The target was an integron gene cassette protein from bacteria.

Target sequence: MRNLYTKSLEADIRQACNAAGASEPERNRDGILETTLADGETTVVIVPDEALRLVFKQDGKVTGTAALTGHMASPVMIALLLENANI

Starting nanobody, numbered sequentially along the chain: QVQLVESGGGSVQAGGSLRLSCAASGQTSSIKVVGWFRQAPGKEREGVAALITSGGVTYYADSVKGRFTVSLDNAKNTVYLQMNSLKPEDTALYYCAAANSERVRFLRPESYDYWGQGTQVTVSA

Computed backbone of the complex, before any changes:
Amino acid sequence: MRNLYTKSLEADIRQACNAAGASEPERNRDGILETTLADGETTVVIVPDEALRLVFKQDGKVTGTAALTGHMASPVMIALLLENANI
Amino acid sequence: QVQLVESGGGSVQAGGSLRLSCAASGQTSSIKVVGWFRQAPGKEREGVAALITSGGVTYYADSVKGRFTVSLDNAKNTVYLQMNSLKPEDTALYYCAAANSERVRFLRPESYDYWGQGTQVTVSA
């Protein structure tokens, strides 16, 4: 399995989580970063694929998914999505 | 001022496909987000999908992910909702909505500034 995150992508994700008031992201069992939003109720799984995918969960259930491609996968846009959590 | 007009609704059998269009006119350069919503009789209006008009960001409710695709044609100022593998529970009046800010809760109707009149989608078993 190749490295799931480049150093720069992981730094961007951590910067975005900090800016959005979300928890410091931690790797789950599969090496995928997870964070809890400022509401304390929403968990976000941040999946690096062809697009950066944000999977939003509440009470263990997926509520929605965002995809960011190209220049939109920046720390600013990631933070915007985390701040504007769309439940 | 922005006006939104939906089209493309109709009746199809389960498993079928439809493509909805949302044509925008007026001050369309101010639109930052377009969302699709639906309302079935006796139910609250629910968000289905959204995109940021500058591109690169889409959002889907879990109930439609993998079946519905939202897209934008900038040349025509038109947002599409491609609906595949339709189910009877997708039957609803579908609305497009637009917001002047990227700071929106994508699936919350309260975040949107402009609304279309809706187009009916009916999926028979």

All structures and binding effects described here were computed, and would need to be confirmed by experiment.

## Candidate 1

With I52L/Y59S/V104Y, predicted binding came out weaker than for the starting design, which remained the template (the best design so far). No reliable pose emerged. In the template, binder Ile52 rested on target Met77, Val104 grazed target Asn84, and Tyr59 lay across target Phe56, Gly64, Thr65 and Ala66. Serine is too small to cover that strand surface, a plausible cause of the decline.

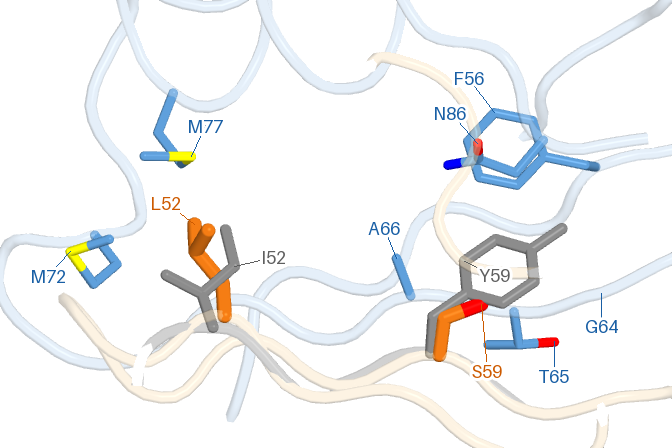
Y59S and I52L laid onto the template's pose near target Phe56, Ala66 and Met77, with old side chains gray, new ones orange and target residues blue. The close-ups each come from a single predicted structure, whose polar contacts are dashed; some don't hold up in repeat predictions, and the text doesn't count them.

## Candidate 2

When the binder took on I52F/R108K, the result was a large predicted improvement in binding, and both substitutions were carried forward. In CDR2, Phe52 reached the target's helical Met72, Met77 and Leu80, where isoleucine had met only Met77. Lys108 gave up arginine's hydrogen bond to the backbone of target Ile87, and binder Val57 left target Leu68. Fuller coverage of the hydrophobic helical face probably outweighed these losses, although the substitutions were not tested separately.

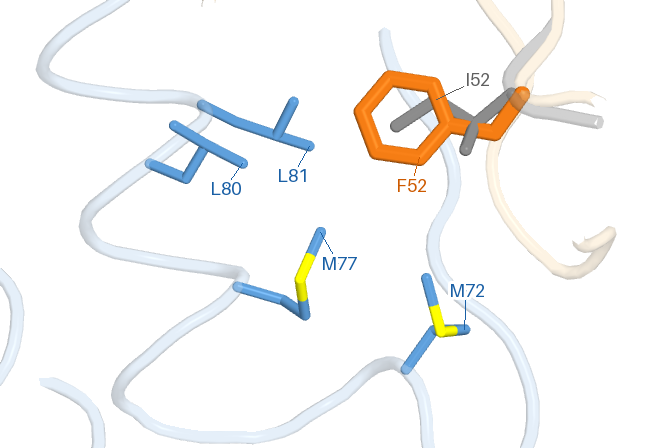
I52F beside target Met72, Met77, Leu80 and Leu81.

## Candidate 3

Modelled binding by the T58E/N100L/E102D variant trailed that of the template by a wide margin. Glu58 kept the backbone hydrogen bond to target Ala67, and position 100 made no stable contact before or after. The shorter Asp102 lost glutamate's backbone hydrogen bond to target Asn84 and instead lay against target Leu80, while binder Arg105 left target Asn86. A carboxylate beside a hydrophobic residue may have been costly.

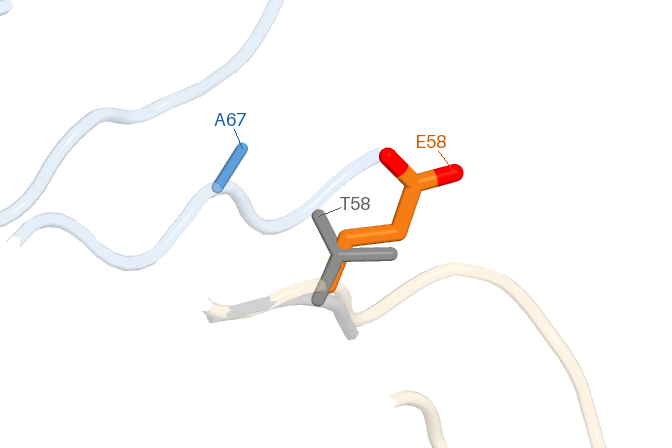
T58E beside target Ala67.

## Candidate 4

Relative to the template, G56L/Y59Q/F106V greatly weakened the predicted association, and the binder could not be placed reliably. Binder Gly56 had formed a backbone hydrogen bond with target Thr69, Tyr59 had covered the target strand, and Phe106 had contacted target Leu81 and Ile87. Removing both aromatic rings probably sacrificed much of the buried surface.

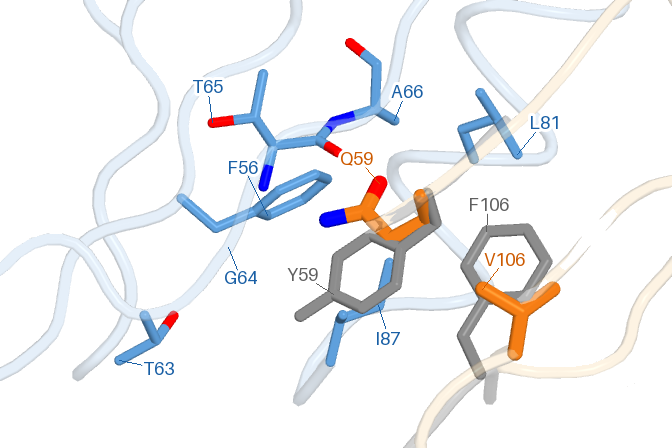
Y59Q and F106V laid onto the template's pose near target Thr65, Ala66, Leu81 and Ile87.

## Candidate 5

F52Y/Y59D/L107Y sharply reduced predicted affinity, again without a dependable pose. Tyr52 added a hydroxyl to a ring that had faced the target's methionines and Leu80, while Asp59 replaced broad strand packing with a short, charged group. Either could be expensive to bury. Binder Leu107, previously against target Ile87, also became bulkier.

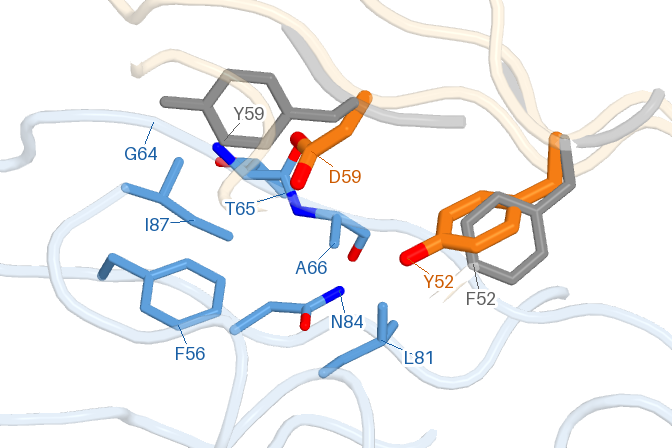
Y59D and F52Y laid onto the template's pose near target Phe56, Ala66 and Leu81.

## Candidate 6

The modelled complex with the binder bearing R103K/V104I was about as tight as that of the template, which was retained. Arg103 had lain along target Leu80 and formed a salt bridge with target Glu83, whereas lysine merely brushed Leu80. Ile104 preserved valine's backbone hydrogen bond to target Asn84. The neutral result suggested that the salt bridge was dispensable in this setting.

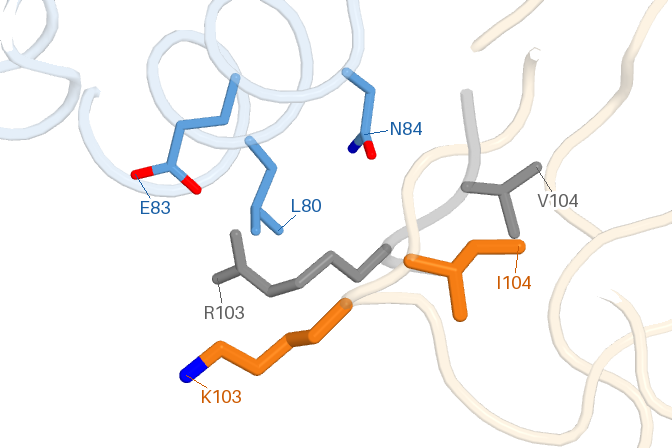
R103K and V104I beside target Leu80, Glu83 and Asn84.

## Candidate 7

With S54F/L107V, predicted binding came out stronger, and this design became the template. Ser54 had only skimmed target Met72, but phenylalanine settled against both Met72 and Met77, whose flexible, sulfur-containing side chains suit aromatic rings. Val107 lost leucine's contact with target Ile87, yet neighboring Phe106 gained packing and a backbone hydrogen bond with target Asn84. Although binder Val57 left Met72 and Tyr59 left target Ala66, the new contacts in either loop could have explained the gain.

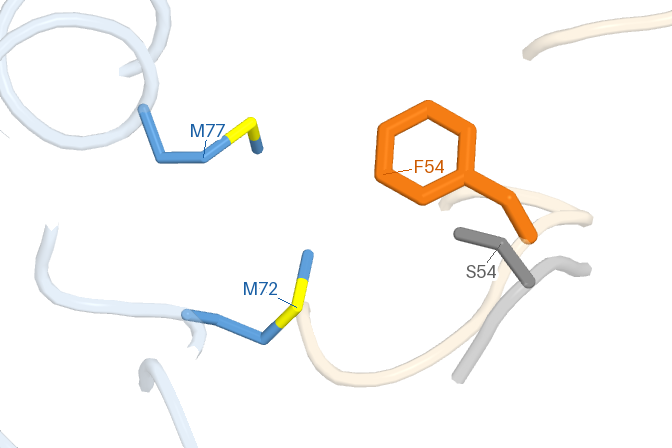
S54F beside target Met72 and Met77.

## Candidate 8

Introducing F52I/V104F resulted in a large predicted loss of binding, with no credible pose. Returning to isoleucine removed the ring that spanned target Met77 and Leu80. The starting design had accommodated Ile52, however, so the bulky Phe104 may also have disturbed the CDR3 backbone where it bonded to target Asn84.

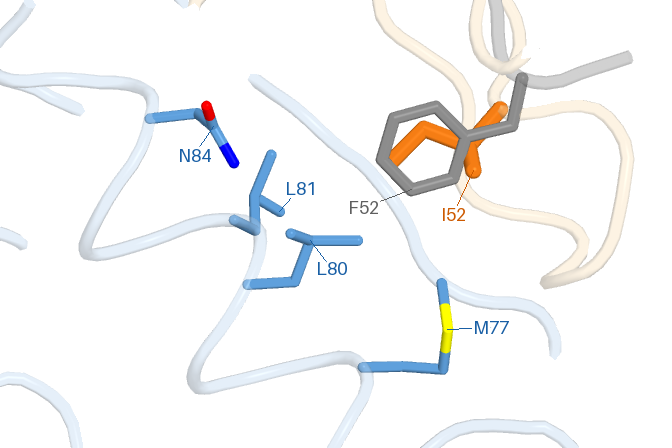
F52I beside target Met77, Leu80, Leu81 and Asn84.

## Candidate 9

Computed binding by the T58M/Y59S variant fell far short of the template's, and its placement was uncertain. Binder Thr58 had paired with target Ala67 through its backbone, which methionine could in principle also do. The loss of Tyr59 from target Phe56, Gly64 and Thr65 was the likelier cause, though methionine also favors an extended strand less than threonine does.

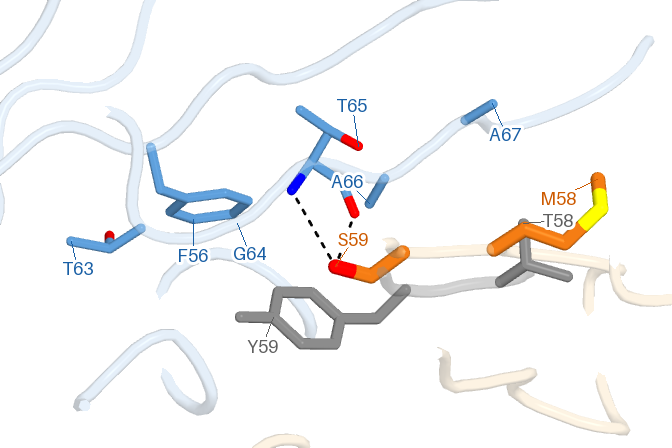
Y59S and T58M beside target Phe56 and the strand from Thr63 to Ala67.

## Candidate 10

Relative to the template, F52L/F54L/V104I weakened the modelled association. Leu52 kept target Met77 but lost Leu80, and Leu54 kept target Met72 but lost Met77. The backbone hydrogen bond from position 104 moved from target Asn84 to Asn86, and binder Glu102 also detached from Asn84. Binder Val57 picked up both methionines, but aliphatic side chains apparently covered this face less well than the rings had.

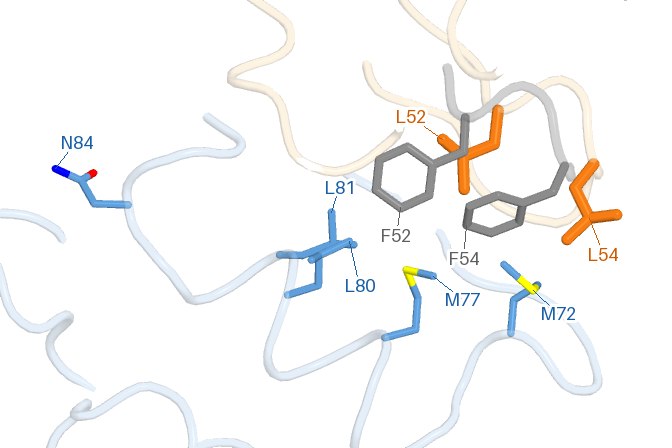
F52L and F54L beside target Met72, Met77 and Leu80.

## Candidate 11

G56D/F106I lowered predicted affinity for the target. Asp56 kept the backbone pairing with target Thr69 and added a further hydrogen bond to it. Ile106, however, scarcely reached target Leu81 and Asn84 and lost phenylalanine's backbone bond to Asn84, while binder Phe52 left target Leu80. The added polar contact seemed insufficient to repay the lost packing.

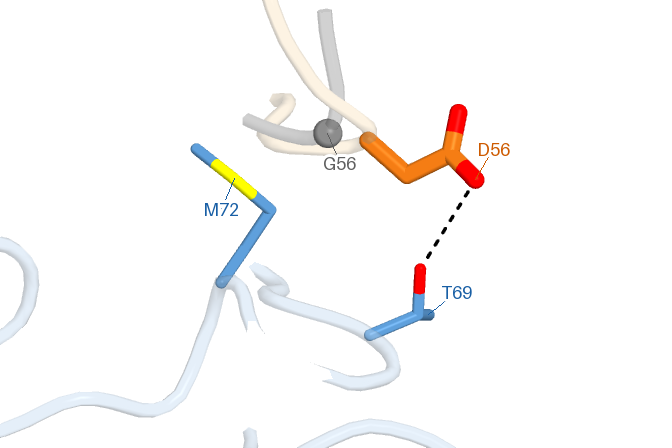
G56D beside target Thr69 and Met72.

## Candidate 12

The complex with the binder bearing V57L/R103S was predicted to be much looser, and no convincing pose was found. Binder Val57 had contacted target Leu68, and the longer leucine may have crowded the strand pairing. Ser103 could neither reach target Glu83 nor cover Leu80. Since lysine had been tolerated there, length or positive charge may have mattered more than the salt bridge itself.

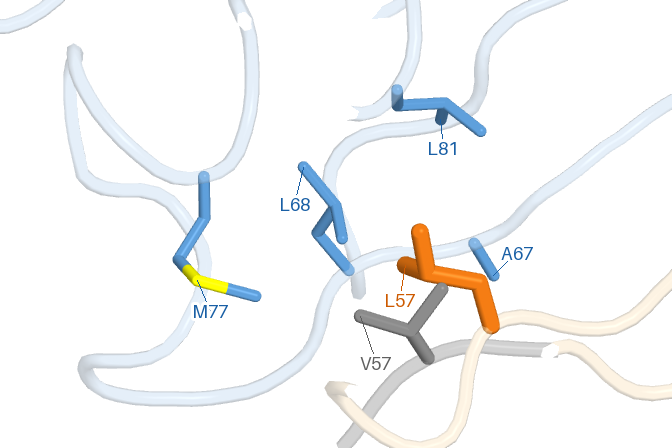
V57L beside target Ala67, Leu68, Met77 and Leu81.

## Candidate 13

With F52Y/R105E, predicted binding came out far weaker, and the pose was unresolved. Tyr52 again brought a hydroxyl to the nonpolar site at target Met77 and Leu80. Binder Arg105 had rested on target Asn86 and hydrogen-bonded to the backbone of Ile87, the last residue of the chain. Glutamate could not donate such a bond and might have been repelled by the terminus.

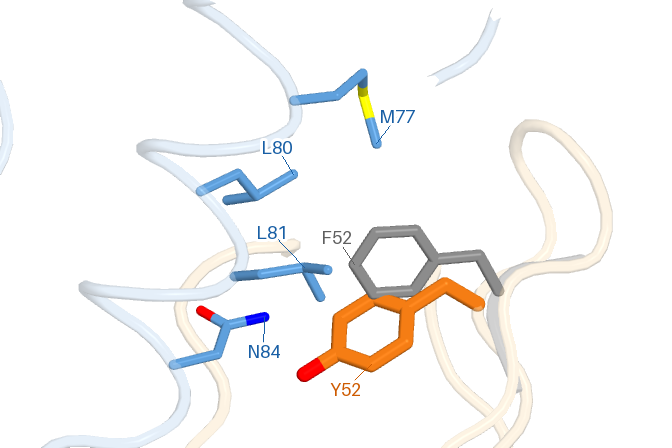
F52Y laid onto the template's pose near target Met77, Leu80, Leu81 and Asn84.

## Candidate 14

When the binder took on F54S/G56Y/N100L, predicted binding improved, and all three substitutions entered the template. Restoring Ser54 gave up the contacts with target Met72 and Met77. Tyr56 took over the packing on Met72, kept glycine's backbone pairing with target Thr69 and added another hydrogen bond to that residue. Position 100 still made no lasting contact. An aromatic ring thus seemed able to serve Met72 from either position, with 56 offering extra hydrogen bonding.

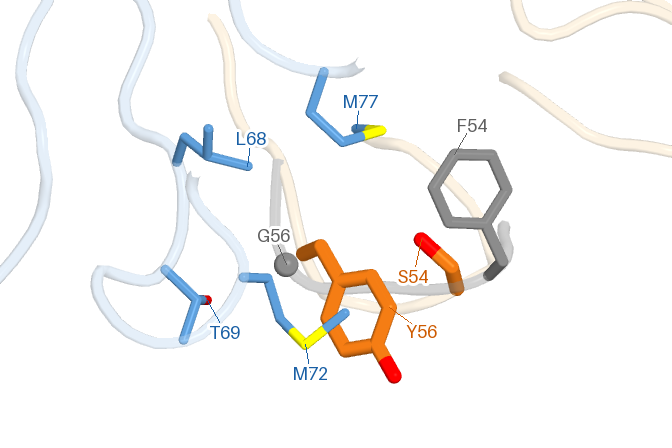
G56Y and F54S beside target Leu68, Thr69, Met72 and Met77.

## Candidate 15

Predicted binding by the F52W/E102Q/F106Y variant lagged far behind that of the template. Trp52 added target Leu81 to Met77 and Leu80, and Gln102 kept the backbone hydrogen bond to target Asn84. Tyr106 retained Asn84 but exchanged Leu81 for target Phe56, Ala66 and Ala85. These ample contacts did not explain the result, although crowding or a buried hydroxyl was possible.

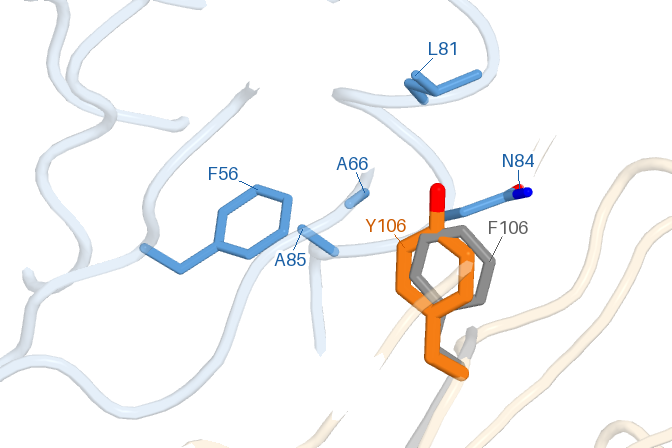
F106Y beside target Phe56, Ala66, Leu81, Asn84 and Ala85.

## Candidate 16

Relative to the template, F52N/R105Y severely weakened the computed association and left no trustworthy pose. The small, polar Asn52 was a poor chemical match for target Met77 and Leu80. Tyr105 lacked the charge and flexibility that had probably helped arginine lie along target Asn86 and reach the Ile87 backbone.

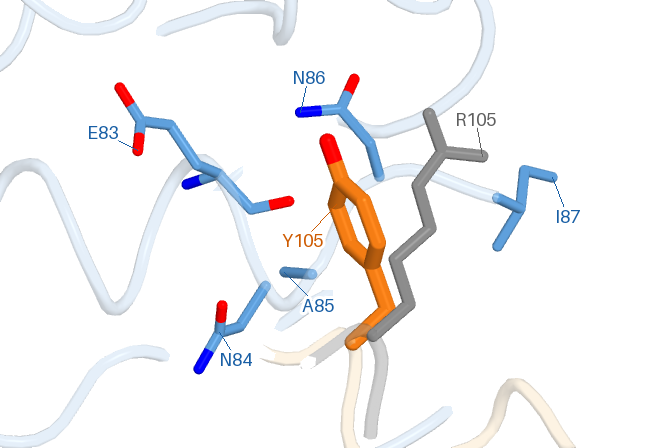
R105Y laid onto the template's pose near target Asn84, Asn86 and Ile87.

## Candidate 17

Y59K/F106R greatly reduced predicted affinity, and the binder had no well-defined placement. Positive charges replaced both the ring over target Phe56 and the adjoining strand and the ring against target Leu81 and Asn84. Neither patch offered an acidic partner, so burying these side chains was probably unfavorable.

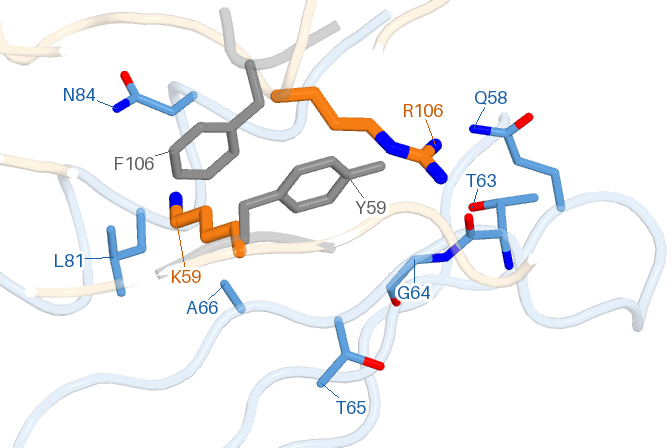
Y59K and F106R laid onto the template's pose near target Thr65, Ala66, Leu81 and Asn84.

## Candidate 18

The modelled complex with the binder bearing R103K/R105P was much looser than that of the template. Lys103 held neither target Leu80 nor Glu83, and Pro105 only grazed target Asn84, abandoning Asn86 and Ile87. Because R103K had appeared in the neutral candidate 6, proline was the stronger suspect, as it removed arginine's reach and constrained the CDR3 backbone.

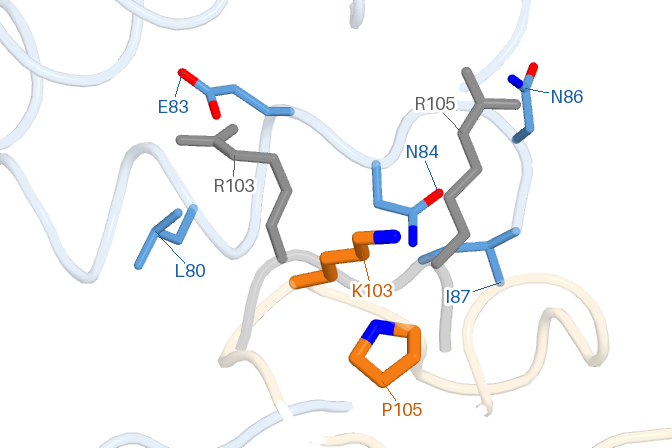
R105P and R103K beside target Leu80, Glu83, Asn84, Asn86 and Ile87.

## Candidate 19

With Y59S/R103L/K108W, predicted binding came out far weaker, and no reliable pose was obtained. Leu103 could not pair with target Glu83, and Trp108 placed a bulky ring where lysine had lain against target Ile87. Ser59 again removed the ring covering the target strand, which may have been enough to account for the loss.

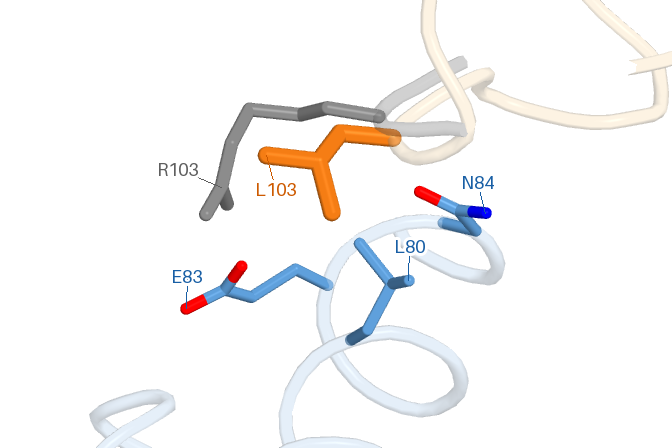
R103L laid onto the template's pose near target Leu80, Glu83 and Asn84.

## The resulting design

Candidate 14 was the best design overall. It carried I52F/G56Y/N100L/L107V/R108K, had a confidently modelled interface and was predicted to bind far more strongly than the starting nanobody.

Final sequence: QVQLVESGGGSVQAGGSLRLSCAASGQTSSIKVVGWFRQAPGKEREGVAALFTSGYVTYYADSVKGRFTVSLDNAKNTVYLQMNSLKPEDTALYYCAAALSERVRFVKPESYDYWGQGTQVTVSA

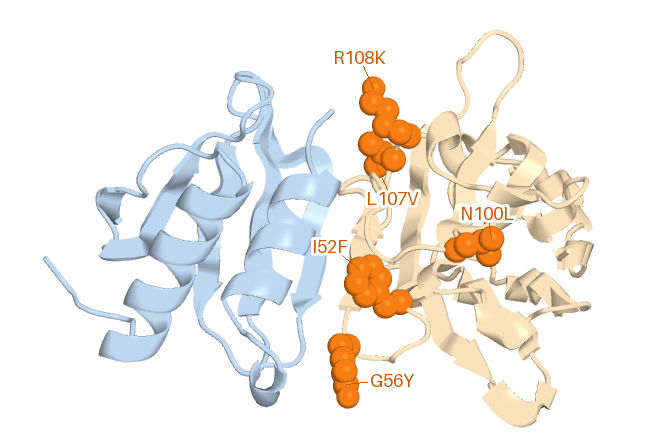
The final complex, with the target pale blue, the binder pale orange and side chains that differ from the start as orange spheres.

## What the target asked of a binder

The predictions favored a binder whose CDR2 and adjoining framework paired with the target backbone, through binder positions 56, 58, 60 and 62 opposite target Thr69, Ala67, Thr65 and Thr63. Aromatic side chains completed this interface: Tyr59 over the strand and target Phe56, Phe52 on target Met77 and Leu80, and a ring on target Met72, supplied by Tyr56 in the best design. In CDR3, the predictions favored Phe106 against target Leu81 and Asn84, backbone hydrogen bonds to Asn84 from positions 102, 104 and 106, a long basic residue at 103 near target Glu83, and Arg105 reaching the end of the target chain.

Substitutions were always combined, so individual effects remained inferences. Nevertheless, every candidate that replaced Tyr59 lost its reliable pose, and every replacement of Phe52, Arg105 or Phe106 accompanied weaker predicted binding. The predictions therefore argued against shrinking these aromatic side chains, making them polar or charged, or enlarging them merely to gain contacts.